# A nanobody against the Sm-like protein LSM5

The target is the eukaryotic Sm-like protein LSM5: MANNPSQLLPSELIDRCIGSKIWVIMKGDKELVGILKGFDVYVNMVLEDVTEYEITAEGRRVTKLDQILLNGNNIAILVPGGSPEDGE

The starting nanobody, numbered sequentially along its chain: QVQLVESGGGLVQAGGSLRLSCGASGTDFIVLRMGWYRQASGKQRELVASINIVGYELYADSVKGRFTISRDNAKNTVYLQMNSLKPEDTAVYYCKARVIRSGRSSSYWGQGTQVTVSS

Here is the predicted structure of the unmutated complex.
Amino acid sequence: MANNPSQLLPSELIDRCIGSKIWVIMKGDKELVGILKGFDVYVNMVLEDVTEYEITAEGRRVTKLDQILLNGNNIAILVPGGSPEDGE
Amino acid sequence: QVQLVESGGGLVQAGGSLRLSCGASGTDFIVLRMGWYRQASGKQRELVASINIVGYELYADSVKGRFTISRDNAKNTVYLQMNSLKPEDTAVYYCKARVIRSGRSSSYWGQGTQVTVSS
């Protein structure tokens, strides 16, 4: 039986990002860019060298974090290799 | 390319209402956030309201309770309902859309629409 070569499982896409920068768009007004070190079946993720962006009434807030565990429940979109609009 | 088309500005008496709309057109993009900024003469452009892809709304303190942002996802269109307008709301209102295309984000601005609130 020939396999369909266009099939891509979500976990395969995320696996390709391990060791590389990933852009995480959260359900609220936060976004993260960091190096993906690993993830589990719930897409909880370990990120390193993280830049956090938050839109507030007073402007964009940028915070640097060394290493975090990100809960998968808060993720709306994952963008391999992408980044937020550069305003800094 | 993404183009933003704004409408709904004009002259209104204090206490009145206006509804702004802004549509994003083009191909091969996803709109992450749309919103409105305003710039009064001699002042810096400031955020008025924005709404993101999941419907999270953000408002400047000066407009909370008076302005309501909404989004029509099917049309990539955002609306700003402005009620109880004050002379201090007089400004050029700019639509902004932040989009993702080919794994990169970028922002586009409309040309602006004048809102003038007379006493």

Every structure and binding effect here comes from computation, not measurement.

## CDR2 and CDR3

The first candidate changes the binder's tyrosine 56 to lysine in CDR2. The starting design has no reliable pose, so the tyrosine's contacts are unknown. The substitution is predicted to strengthen binding, and this becomes the baseline. Lys56 forms a salt bridge with the target's Asp29, which probably helps settle the nanobody in place.

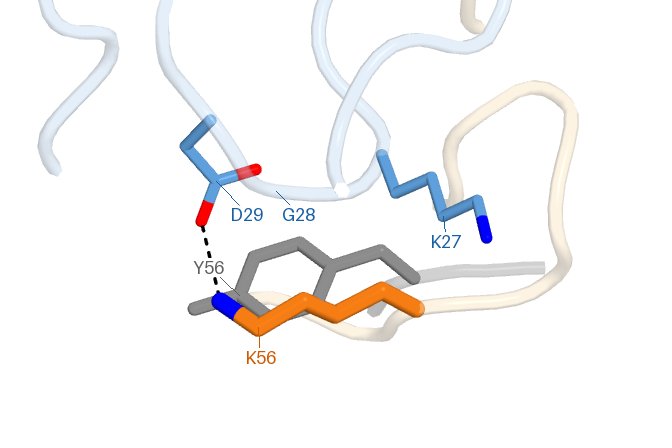
Tyrosine 56 to lysine beside the target's Lys27, Gly28 and Asp29, with the old side chain gray, the new one orange and target residues blue. Only one of the repeated predictions is pictured each time, with dashes for its possible hydrogen bonds; the discussion ignores those that don't recur across predictions.

Next come valine 54 to leucine in CDR2 and glycine 103 to methionine in CDR3. Val54 rests against the target's Lys27, while Gly103 grazes its Trp23, Val79, Gly82 and Ser83. Computed binding goes down. The pose becomes uncertain, leaving no contacts to show which substitution is responsible.

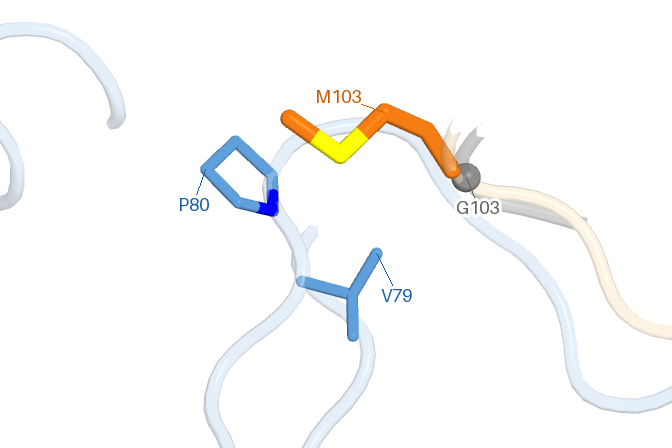
Glycine 103 to methionine near the target's Val79 and Pro80.

Another candidate combines leucine 32 to glycine in CDR1 with glycine 103 to glutamate. Leu32 lies against the target's Trp23 and Ile25, and Gly103 makes only its light contacts. The pair is computed to be strongly unfavorable, with no dependable pose. Glycine may leave a hydrophobic patch uncovered, or glutamate may clash with the target's acidic tail.

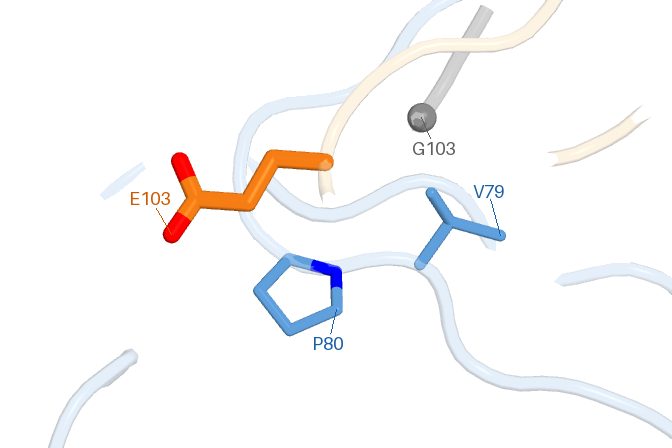
Glycine 103 to glutamate near the target's Val79 and Pro80.

Arginine 104 to serine replaces a CDR3 side chain that leans on the target's Glu85 and forms a salt bridge with it. Predicted binding is essentially unchanged, and the baseline keeps arginine. Serine only brushes Glu85, so this bridge seems dispensable, perhaps because water competes well for exposed charges.

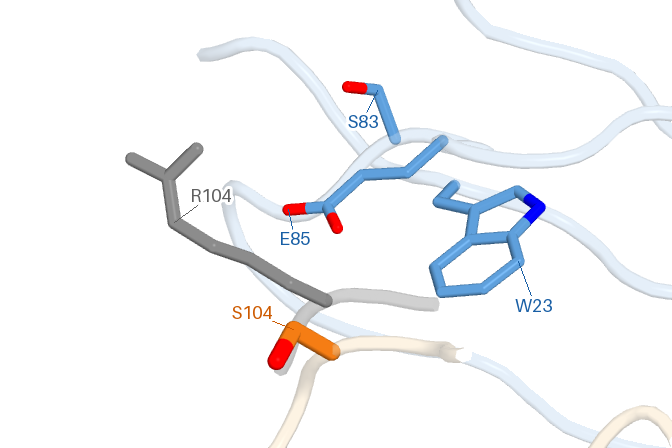
Arginine 104 to serine with the target's Trp23, Ser83 and Glu85.

Valine 54 to aspartate and arginine 104 to aspartate alter the residues touching the target's Lys27 and Glu85, respectively. Together they are predicted to weaken binding sharply, and no clear pose emerges. Losing the bridge was tolerated before, so repulsion from Glu85 or the loss of valine's nonpolar contact is a likelier cause.

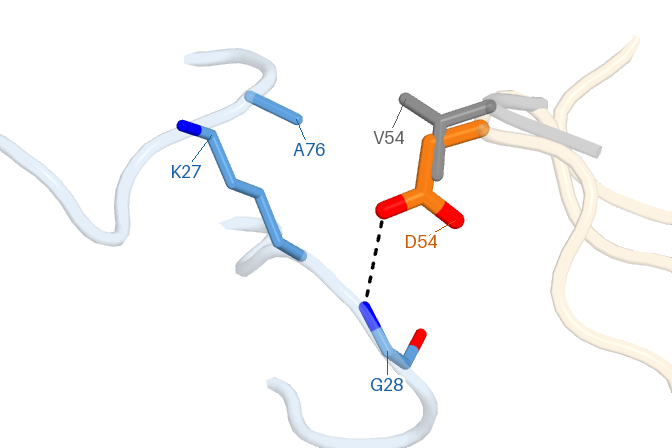
Valine 54 to aspartate near the target's Lys27, Gly28 and Ala76.

Leucine 58 to tyrosine changes a CDR2 residue nestled against the target's Ile55 and Thr56. This is computed to be unfavorable. The variant cannot be placed with confidence, but a rigid ring may fit this spot less well than a branched aliphatic chain.

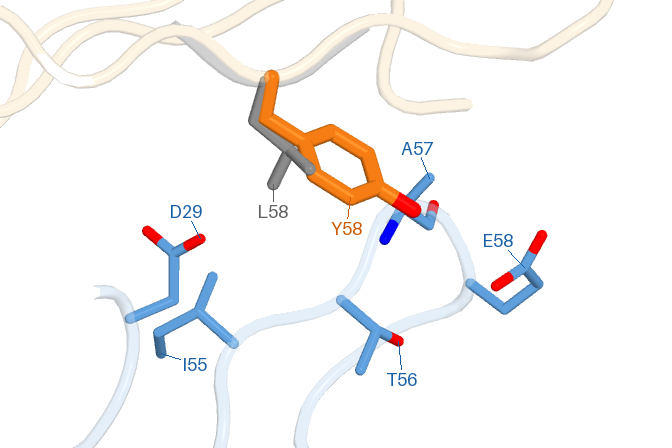
Leucine 58 to tyrosine, laid onto the earlier pose, with the target's Asp29, Ile55, Thr56, Ala57 and Glu58.

## Around the target's tail

In CDR3, serine 105 to glycine comes with serine 106 to valine. Ser105 touches the target's Trp23 and hydrogen-bonds to its Glu85 backbone, whereas Ser106 has no lasting contact. Computed binding goes up, and both substitutions join the baseline.

Gly105 and Gly103 now make backbone-to-backbone hydrogen bonds with the target's Ser83. Val106 skims Glu85, and the binder's Ile100 gains contact with the target's Ile25. Glycine's flexibility may let the loop lie along the tail, though valine could also contribute.

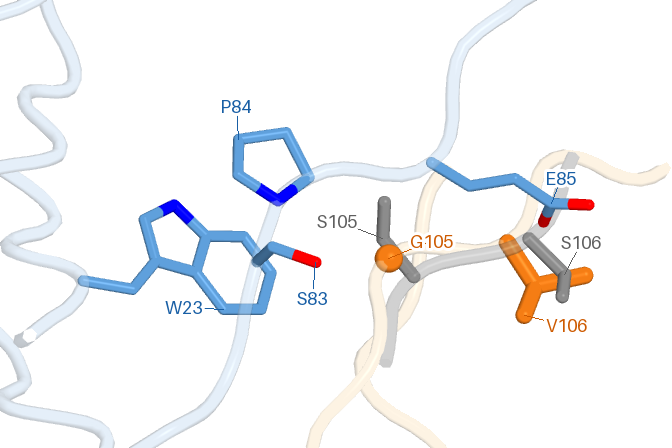
Serine 105 to glycine and serine 106 to valine with the target's Trp23, Ser83, Pro84 and Glu85.

The next candidate pairs leucine 32 to tyrosine with asparagine 52 to phenylalanine. Leu32 covers the target's Trp23 and Ile25, and Asn52, in CDR2, hydrogen-bonds to the backbone of its Lys27 and Gly28. Predicted binding falls steeply, leaving the pose unresolved. Phenylalanine's side chain cannot make those bonds, and either ring might crowd the interface.

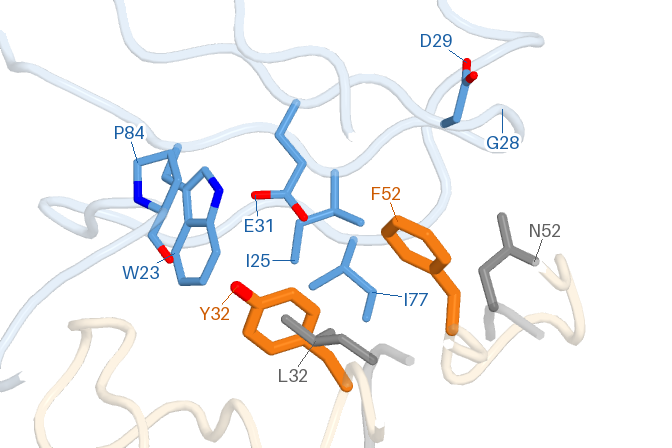
Asparagine 52 to phenylalanine and leucine 32 to tyrosine amid the target's Trp23, Ile25, Gly28, Asp29, Glu31, Ile77 and Pro84.

Arginine 98 to tyrosine and glycine 103 to arginine both lie in CDR3. Arg98 forms a salt bridge with the target's Glu31 and touches its Glu88, while Gly103 bonds to its Ser83 backbone. The combination is predicted to strengthen binding greatly and becomes the baseline.

Tyr98 lies against Glu85 and hydrogen-bonds to its backbone. Arg103 keeps the Ser83 bond, adds one to the target's Pro80 backbone and rests on its Val79. Both plausibly help hold the tail, but their shares cannot be separated.

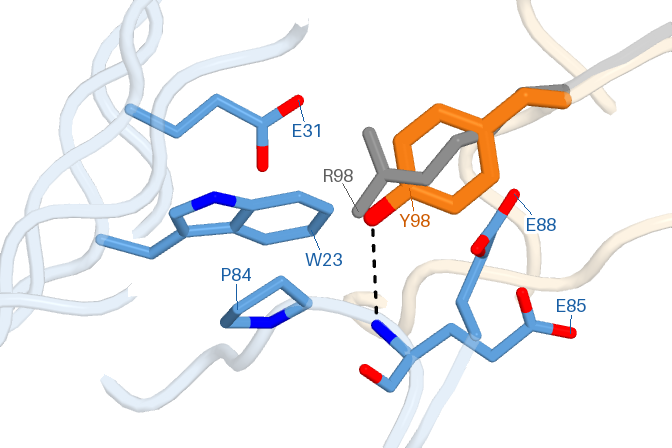
Arginine 98 to tyrosine with the target's Trp23, Glu31, Pro84, Glu85 and Glu88.

Valine 54 to glutamate is then tried with valine 106 to arginine. Val54 sits against the target's Lys27, and Val106 just reaches its Glu85. Computed binding goes down. Neither new charge forms a salt bridge: Arg106 still only skims Glu85, while Glu54 keeps the Lys27 contact and bonds to the target's Gly28 backbone. The binder's Asn52 loses its bond to Lys27, which may be part of the cost.

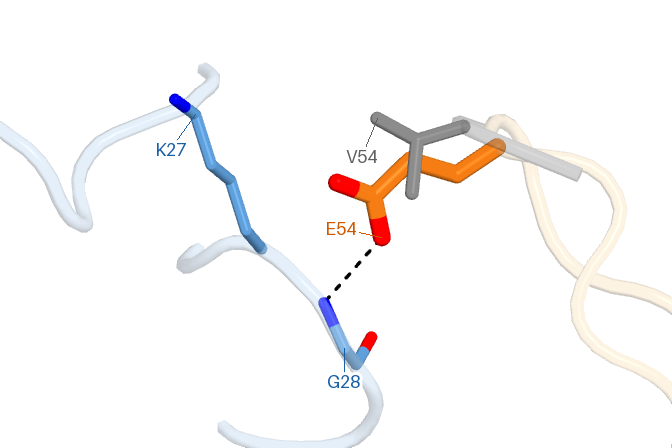
Valine 54 to glutamate beside the target's Lys27 and Gly28.

## The faces around Ile25 and Ile55

Isoleucine 30 to methionine in CDR1 accompanies leucine 58 to tyrosine. Ile30 has no consistent contact, while Leu58 sits on the target's Ile55 and Thr56. The pair is computed to be highly unfavorable and yields no trustworthy pose. Tyr58 was already unfavorable alone, making it the likelier cause, though methionine may add to the loss.

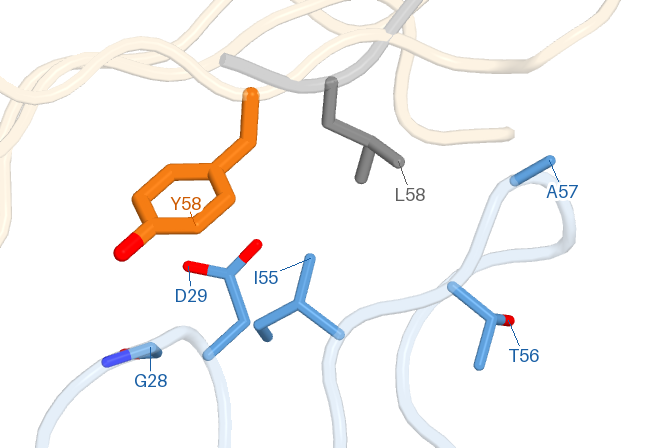
Leucine 58 to tyrosine near the target's Gly28, Asp29, Ile55, Thr56 and Ala57.

Leucine 32 to isoleucine reshapes the side chain covering the target's Trp23 and Ile25. It is predicted to strengthen binding and is carried forward. Ile32 touches the same residues, so the contacts alone do not explain the gain. Branching closer to the backbone may give a snugger fit or steady CDR1.

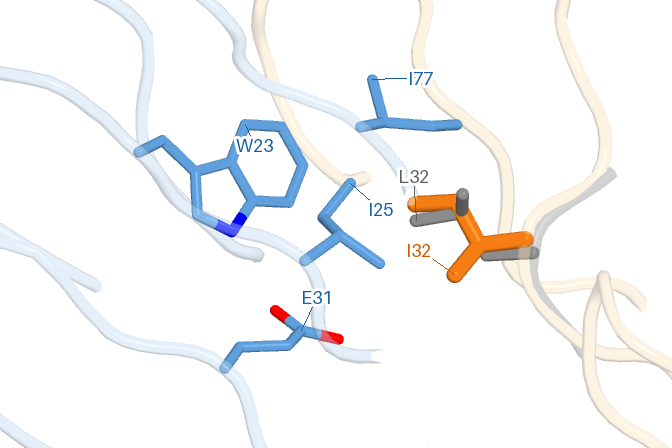
Leucine 32 to isoleucine with the target's Trp23, Ile25, Glu31 and Ile77.

Isoleucine 30 to phenylalanine and, in CDR2, tyrosine 59 to alanine replace residues that now graze the target's Ile77 and Ala57, respectively. Computed binding holds about level, and neither is kept. Phe30 makes fuller contact with Ile77, while Ala59 still brushes Ala57. Both positions may be peripheral, or their effects may cancel.

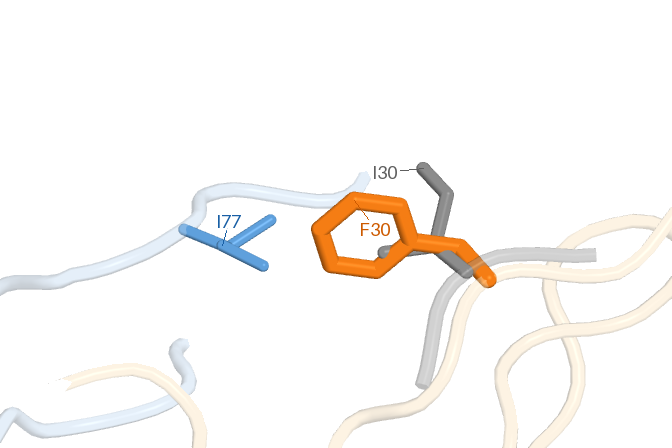
Isoleucine 30 to phenylalanine beside the target's Ile77.

Leucine 58 to glutamate revisits the contact with the target's Ile55 and Thr56. Predicted binding drops sharply, and the pose is no longer well defined. A carboxylate is probably a poor partner for this largely nonpolar spot, which lies near the target's Asp29.

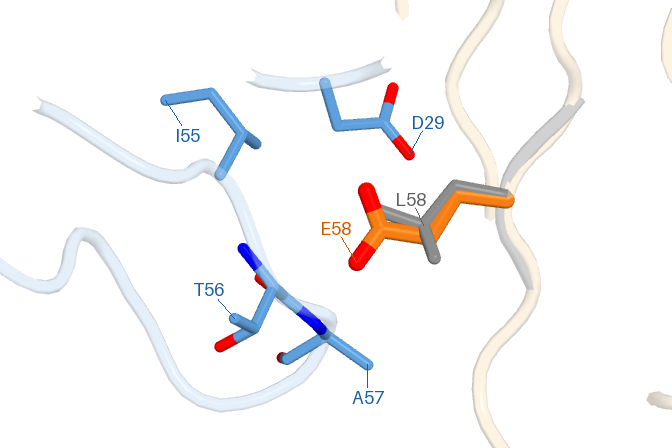
Leucine 58 to glutamate, laid onto the earlier pose, with the target's Asp29, Ile55, Thr56 and Ala57.

Isoleucine 32 to leucine and glycine 105 to serine restore two starting residues. Ile32 covers the target's Trp23 and Ile25, and Gly105 bonds to its Ser83 backbone. The pair is predicted to weaken binding greatly.

Leu32 keeps both contacts, but Ser105 trades Ser83 for Trp23 and the Glu85 backbone. The binder's Tyr98 and Ser107 also lose bonds to Glu85. The loss exceeds isoleucine's earlier gain, suggesting that serine disturbs how CDR3 holds the tail.

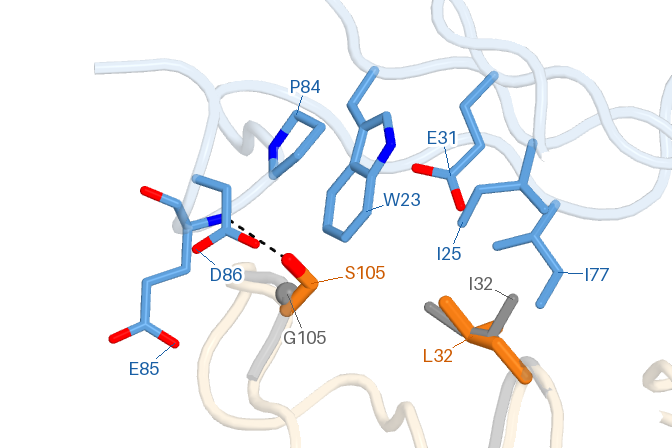
Glycine 105 to serine and isoleucine 32 to leucine with the target's Trp23, Ile25, Glu31, Ile77, Pro84, Glu85 and Asp86.

Isoleucine 32 to valine shortens the side chain over the target's Trp23 and Ile25. The effect is computed to be about neutral, so isoleucine stays. Val32 retains only the Ile25 contact. It branches where isoleucine does, hinting that shape matters more here than reaching Trp23.

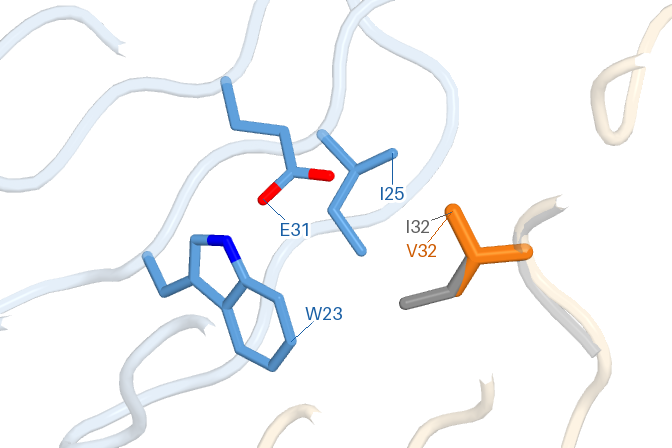
Isoleucine 32 to valine with the target's Trp23, Ile25 and Glu31.

## The whole interface

The best design carries Ile32, Lys56, Tyr98, Arg103, Gly105 and Val106. It has a confidently modelled interface and is predicted to bind far more strongly than the start.

Its sequence: QVQLVESGGGLVQAGGSLRLSCGASGTDFIVIRMGWYRQASGKQRELVASINIVGKELYADSVKGRFTISRDNAKNTVYLQMNSLKPEDTAVYYCKAYVIRSRRGVSYWGQGTQVTVSS

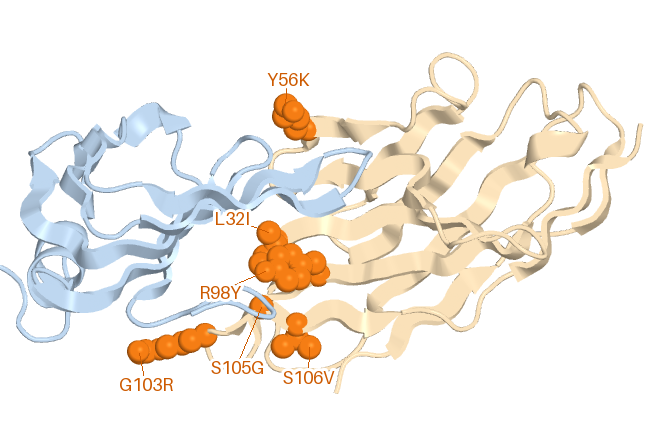
The final complex, with the target pale blue, the binder pale orange and side chains that differ from the start as orange spheres.

The predictions favor aliphatic cover for the target's Trp23, Ile25 and Ile77, supplied by the binder's Ile32, Ile53 and Ile100, with isoleucine or valine preferred at 32. Against the target's Ile55 and Thr56, they favor leucine at binder position 58 over tyrosine or glutamate.

At the target's Lys27–Asp29 loop, the favored design offers Asn52 for backbone hydrogen bonds, Val54 for nonpolar contact, and Lys56 and Arg33 for salt bridges to Asp29. From the target's Val79 through its tail, it relies largely on backbone hydrogen bonds involving the binder's Tyr98, Arg103, Gly105 and Ser107, with Tyr98 also bonding to the target's Glu31. Arg104's salt bridge appears optional.

The predictions caution against glycine or tyrosine at binder position 32, phenylalanine at 52, leucine at 54, a return to serine at 105, and acidic residues at 54, 103 or 104, although each was tested only alongside another substitution.